Single and combined changes in a nanobody against a Phytophthora protein

The target was the SMP-30/Gluconolactonase/LRE-like region domain-containing protein from Phytophthora.

Target sequence: MFTLAMGIAIDSSDNIYITDQHRVLKFTLTGEMSVVAGGTQGSLNGVGESARFSTPWALTIGSDGDLYVADSDNNCIRKINVTTAEVTTYAGICGTSGATDGLAANATFEMPLAIAAAPDNVFYVMDGPGRQGLRLRKIYTV

Starting nanobody, numbered sequentially along the chain: QVQLVESGGGLVQAGGSLRLSCAASGSIAGAILVGWYRQAPGKQRELVAAILIKDIIFYADSVKGRFTLSRDNAKNTVYLQMNSLKPEDTAVYYCNVGSGAPYWGQGTQVTVSS

The two are predicted to dock like this:
Amino acid sequence: MFTLAMGIAIDSSDNIYITDQHRVLKFTLTGEMSVVAGGTQGSLNGVGESARFSTPWALTIGSDGDLYVADSDNNCIRKINVTTAEVTTYAGICGTSGATDGLAANATFEMPLAIAAAPDNVFYVMDGPGRQGLRLRKIYTV
Amino acid sequence: QVQLVESGGGLVQAGGSLRLSCAASGSIAGAILVGWYRQAPGKQRELVAAILIKDIIFYADSVKGRFTLSRDNAKNTVYLQMNSLKPEDTAVYYCNVGSGAPYWGQGTQVTVSS
């Protein structure tokens, strides 16, 4: 039934974060909306609306309380510090598609479409050509 | 996959009303977000109104008090009642269920003349 992309996450204060076009939005319990980051299509890191995403498809909240974004058309995983709105590249090489494992900065992804958080800031990512999600990738720290 | 079909647009004089409908091919009862976006010529697509989880309802500041979002789960349909329309409301209106998925339909044109 639910085959649409699920770029929605909810924090412990019931703030709702969604991916919307090339940006991430936040809604509070009172229905107030704000832009967390993004707007212009691209891969530029930065703070708030100075940062760029390209069709972010999914996001999750890590155990650190920050947002982790499957930035699908950029082929990378982005991190948003929810306090400062700083966006950085967490895993993958934005603009480079592939299925290479390795250190987070050297790994490659192809059109990641889903990301899920597990304890201790472990993430599971589904990627693959055409957002078919045929590969399951794990991101962790030792 | 849920398909969404927008209808109810048209040409209306300023101060008039329109009711937009969005028919879904599947159930919307469990949807985390149902809502309406609009895109005016030369502008980015903006979120106009949404029903979110826990029945939180968002309206853009430009439409608060004039637009009313509702849903009929039995008909799998989302409605946008647009009252006191202004020329600035002229746009193509799109509905969405879930997130801002990259698959946008044709939408429904709303044109408000002065």

None of these binders was made or assayed, and all structures and binding effects are computed predictions.

Mutant 1. Ile56Val was predicted to enhance affinity and was carried forward. In the binder's CDR2, isoleucine had packed against target Leu29; valine kept that contact and added target Ile16. The shorter side chain probably fitted more closely between these hydrophobic residues.

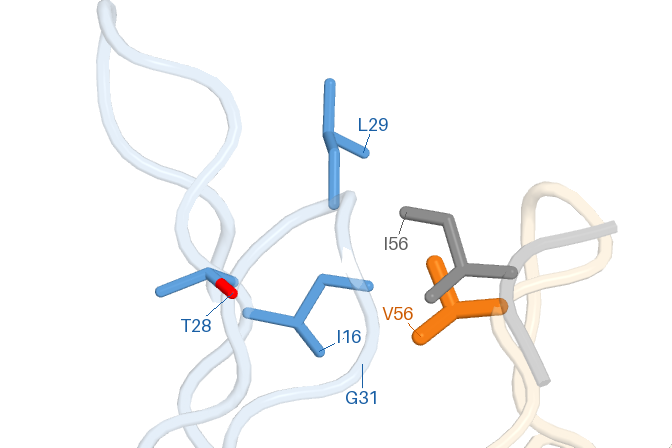
Ile56Val near target Ile16 and Leu29, with the old side chain gray, the new one orange and target residues blue. In every panel, a dashed line is a polar contact in that particular model; only those that persist from model to model count as bonds in the text.

Mutant 2. Modeling placed Leu52Arg far below the best design so far. The CDR2 leucine had rested on target Phe27, and with arginine no reliable complex was obtained. A long, charged side chain was presumably costly to bury against this nonpolar surface.

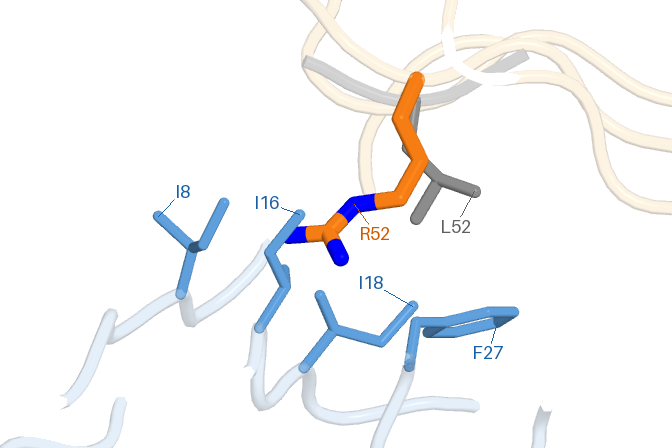
Leu52Arg, laid onto the earlier design's pose, near target Ile8, Ile16, Ile18 and Phe27.

Mutant 3. With Leu52Trp and Ala101Trp, the binder was predicted to hold the target much less firmly. Leu52 had contacted target Phe27, while Ala101 in CDR3 had only grazed target Leu4. The mutant's placement was uncertain, and either bulky ring could have prevented a close approach.

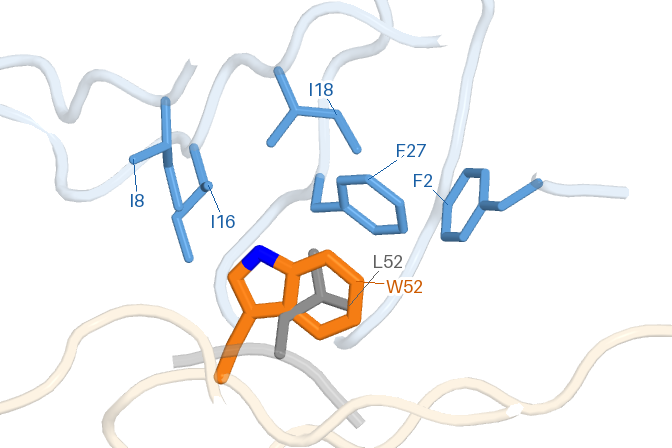
Leu52Trp near target Ile8, Ile16, Ile18 and Phe27.

Mutant 4. Modeling suggested that, upon Leu33Val and Phe58Pro, the binder lost much of its affinity. Leu33 in CDR1 had lightly touched target Met6 and Ile18, and Phe58 in CDR2 had covered target Phe27 and Met33. No dependable pose remained. Losing the ring or distorting the backbone with proline may have mattered, but the changes were not separated.

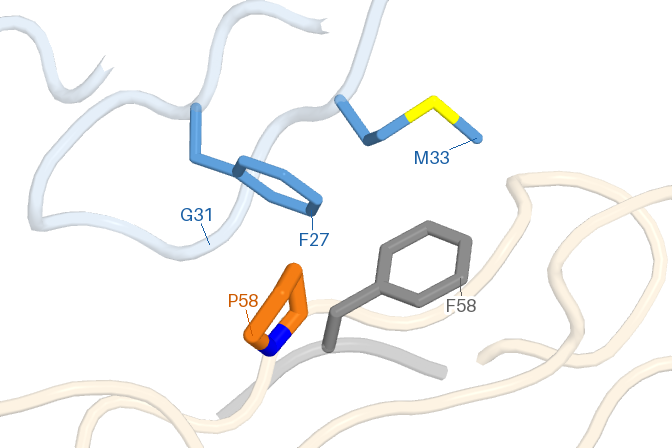
Phe58Pro near target Phe27, Gly31 and Met33.

Mutant 5. Val56Phe was predicted to lower affinity sharply. Valine had sat against target Ile16 and Leu29, whereas the phenylalanine mutant could not be placed with confidence. Together with the earlier preference for valine over isoleucine, this suggested a site with little spare room.

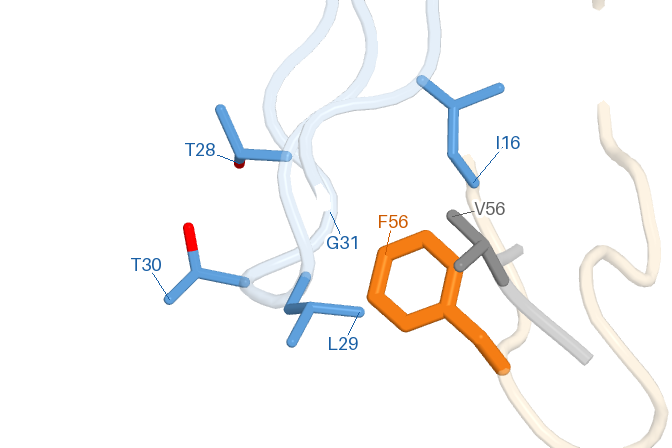
Val56Phe near target Ile16, Leu29 and Gly31.

Mutant 6. The calculations put Ile32Ser above the best design so far, and it was retained. The CDR1 isoleucine had contacted target Met6 and Ile8, and serine kept only Ile8. The binder shifted, however, bringing its CDR3 residues Ser99 and Pro102 against target Gly7 and Trp57, respectively. The benefit may have come from this repositioning rather than from serine's own contact.

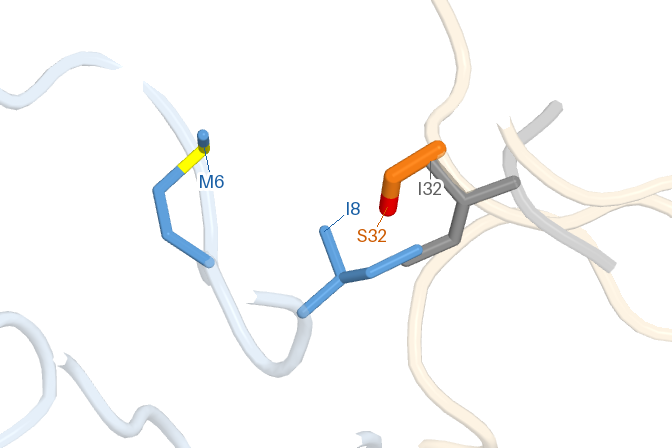
Ile32Ser near target Met6 and Ile8.

Mutant 7. With Ile53Trp, the binder was expected to grip the target far more weakly. The CDR2 isoleucine had nestled among target Ile8, Ile10 and Ile16, and tryptophan left no credible binding mode. Its indole was probably too large for this aliphatic cluster.

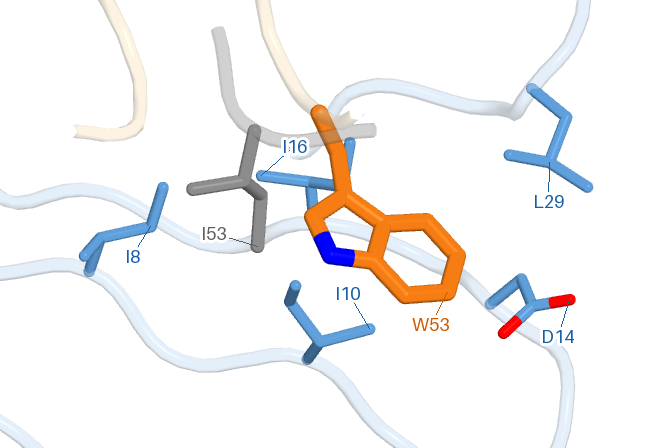
Ile53Trp near target Ile8, Ile10 and Ile16.

Mutant 8. Modeling suggested that, upon Ser32Phe and Ser99His, the binder gained affinity, and both changes were kept. Phenylalanine added target Met6 to serine's contact with Ile8. His99 gave up the contact with target Gly7 and found no stable partner. The pose moved, and binder Lys54 formed a salt bridge with target Asp14. The ring's nonpolar packing was a plausible contributor, although this pair could not establish that.

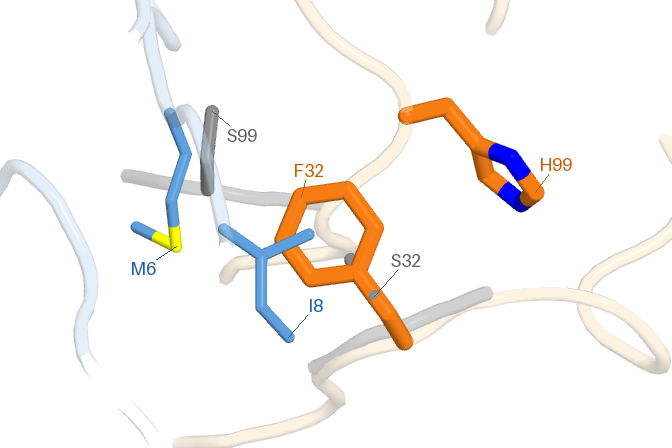
Ser32Phe and Ser99His, with the old binder laid onto the new pose, near target Met6 and Ile8.

Mutant 9. The combination of Phe58Met and Gly100Ile was predicted to reduce affinity greatly. Phe58 had lain against target Phe27 and Met33, and Gly100 in CDR3 had just brushed target Met6. No trustworthy complex emerged. Methionine may have been a poor substitute for the flat ring, or isoleucine may have crowded or stiffened the loop.

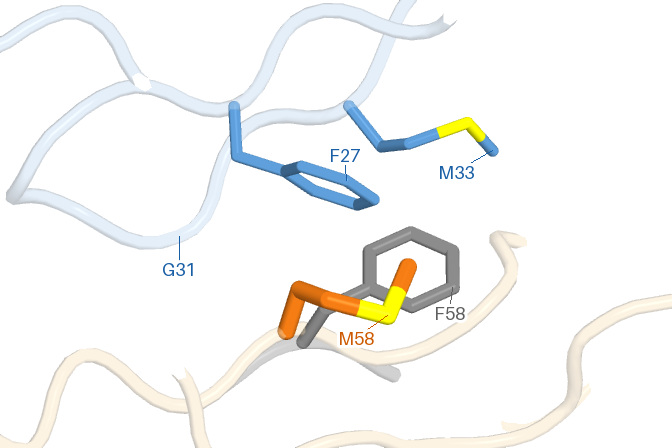
Phe58Met near target Phe27, Gly31 and Met33.

Mutant 10. Computation placed Phe32Ile below the best design so far. Both side chains reached target Met6 and Ile8, so the contacts alone did not explain the difference. Since serine had also outperformed isoleucine here, shape probably mattered more than hydrophobicity alone.

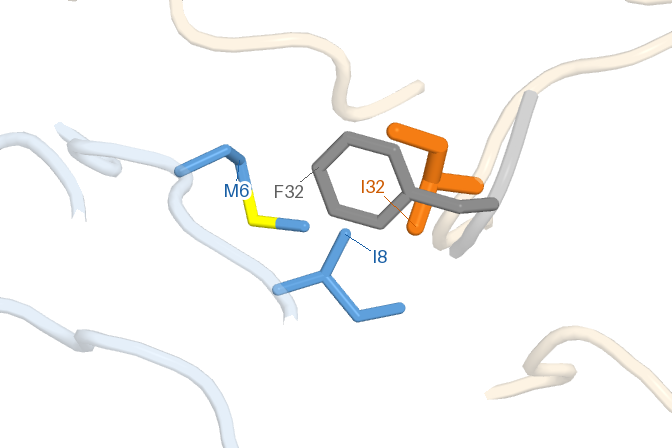
Phe32Ile near target Met6 and Ile8.

Mutant 11. With Phe32Asn, Leu33Phe and Ile53Pro, the binder was predicted to hold the target more firmly, and all three were carried forward. Asn32 lost target Met6 and scarcely reached Ile8. Phe33 contacted target Ile18, whereas leucine had contacted Met6, and Pro53 preserved the packing against target Ile8, Ile10 and Ile16. In the altered pose, binder Tyr103 met target Trp57. The gain could not be assigned to any one change from this mutant.

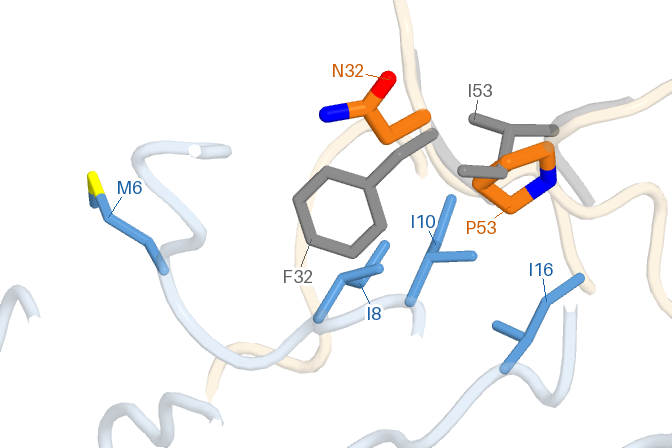
Phe32Asn and Ile53Pro near target Met6, Ile8, Ile10 and Ile16.

Mutant 12. Modeling suggested that, upon the reversion Phe33Leu, the binder lost affinity. Leucine returned to target Met6 and gave up the contact with Ile18. This isolated a benefit of Phe33, probably because its larger ring reached further across the hydrophobic surface.

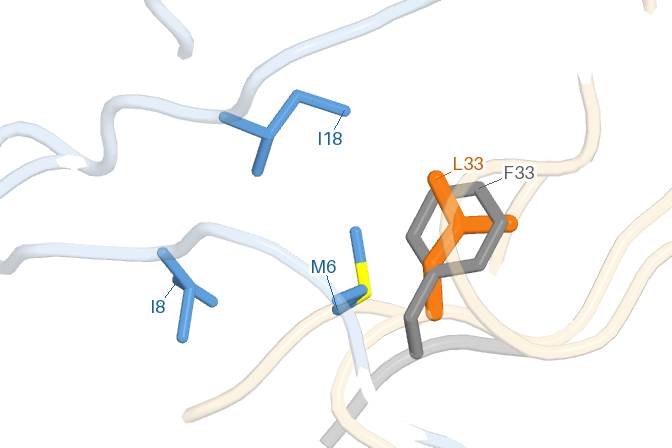
Phe33Leu near target Met6, Ile8 and Ile18.

Mutant 13. Pro53Ser was predicted to weaken binding severely. Of proline's partners, target Ile8, Ile10 and Ile16, serine retained only Ile10. The binder also moved, separating its Tyr103 from target Trp57. A small polar residue apparently could not fill a site that had accommodated both proline and isoleucine.

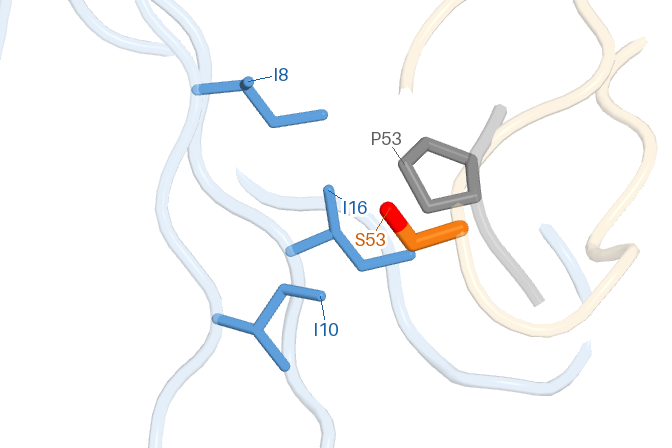
Pro53Ser near target Ile8, Ile10 and Ile16.

Mutant 14. Leu52Phe was computed to fall far below the best design so far. Phenylalanine kept leucine's contacts with target Ile16 and Phe27 and added Ile8, but displaced the binder. Binder Phe33 traded target Ile18 for Met6, and binder Pro102 reached target Ala5 and Met6. Meanwhile, binder Pro53 left target Ile16, and framework Tyr37 lost its hydrogen bond to target Asp20. The extra bulk seemed to disrupt more valuable interactions than it created.

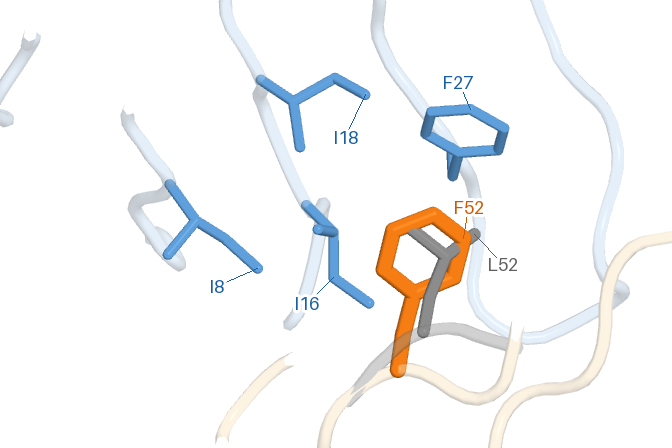
Leu52Phe near target Ile8, Ile16, Ile18 and Phe27.

Mutant 15. With Asn32Phe, the modeled binder held the target more firmly, and the change was adopted. Asparagine had hardly touched target Ile8, whereas phenylalanine packed against both Met6 and Ile8. As the pose adjusted, binder Phe33 gained target Met6 and framework Trp104 met target Gln21. Binder Arg45 lost its backbone hydrogen bond to Gln21, and binder Tyr103 left target Trp57. The gain in mutant 11 had therefore probably come despite Asn32.

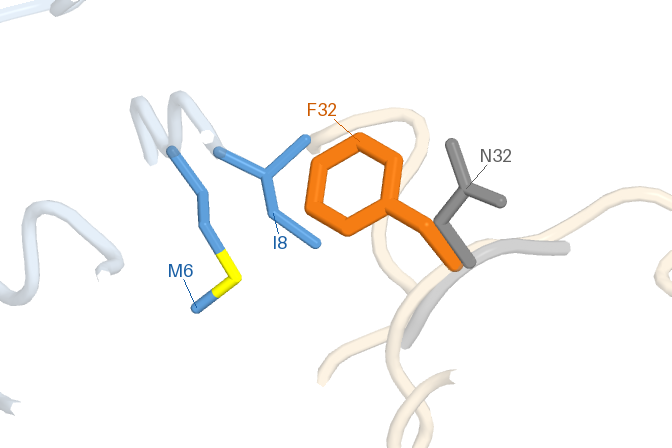
Asn32Phe near target Met6 and Ile8.

Mutant 16. Modeling suggested that, upon Phe32Tyr and Val56Ile, the binder lost affinity. Tyrosine added target Leu4 to the contacts with Met6 and Ile8, while Ile56 kept target Leu29 but lost Ile16. The shifted pose restored binder Tyr103 to target Trp57, but parted binder Phe33 from target Met6 and binder Lys54 from target Leu29. The result agreed with the earlier preference for Val56, although tyrosine's own effect remained unknown.

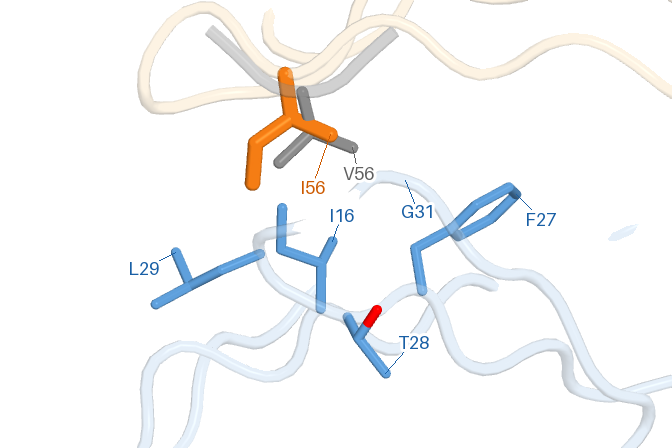
Val56Ile near target Ile16, Phe27 and Leu29.

Mutant 17. Lys54Phe was predicted to lower affinity substantially. The CDR2 lysine had packed against target Asp14 and Leu29 and formed a salt bridge with Asp14. Phenylalanine touched both, plus target Ile10 and Ile16, but could not pair with the charge. Binder Val56 lost target Ile16, while binder Pro102 gained target Ala5. The added nonpolar contact apparently did not compensate for the lost salt bridge and the disturbed packing nearby.

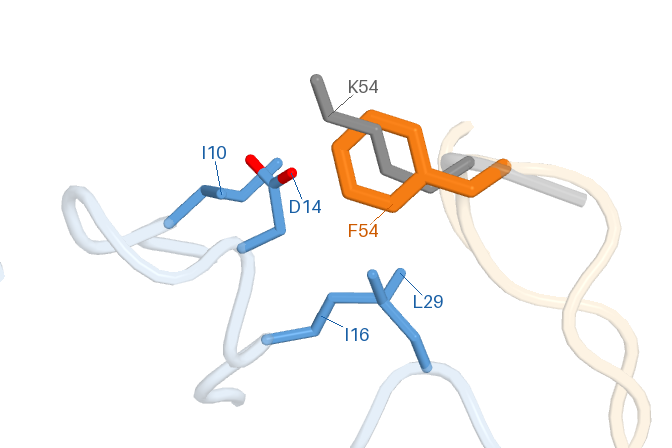
Lys54Phe near target Ile10, Asp14, Ile16 and Leu29.

The best design overall was mutant 15, which carried Ile32Phe, Leu33Phe, Ile53Pro, Ile56Val and Ser99His. It was predicted to bind far better than the starting nanobody, with a confidently modeled interface.

Final sequence: QVQLVESGGGLVQAGGSLRLSCAASGSIAGAFFVGWYRQAPGKQRELVAAILPKDVIFYADSVKGRFTLSRDNAKNTVYLQMNSLKPEDTAVYYCNVGHGAPYWGQGTQVTVSS

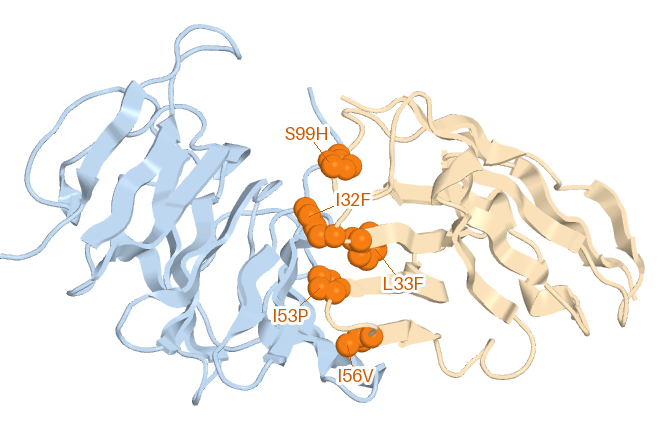
The final complex, with the target pale blue, the binder pale orange and side chains that differ from the start shown as orange spheres.

The predictions favored a binder that covered the target's hydrophobic strands with side chains of closely matched size. In CDR1, they preferred phenylalanine at position 32, against target Met6 and Ile8, and at position 33, against target Met6 and Ile18. In CDR2, they favored compact nonpolar residues: Leu52 on target Ile16 and Phe27, Pro53 among target Ile8, Ile10 and Ile16, and Val56 between target Ile16 and Leu29. Binder Phe58, on target Phe27 and Met33, appeared worth keeping, although it was only replaced alongside other changes.

The favored polar interactions were the salt bridge from binder Lys54 to target Asp14 and, less directly tested, the hydrogen bond from binder Tyr37 to target Asp20. Framework Leu47 and Trp104 also contacted target Phe27 and Gln21, respectively, but were never varied, and His99 had no demonstrated benefit of its own. The predictions disfavored aromatic bulk at binder positions 52, 53 and 56, arginine at 52, serine at 53 and phenylalanine in place of Lys54, even where the new side chain touched more of the target.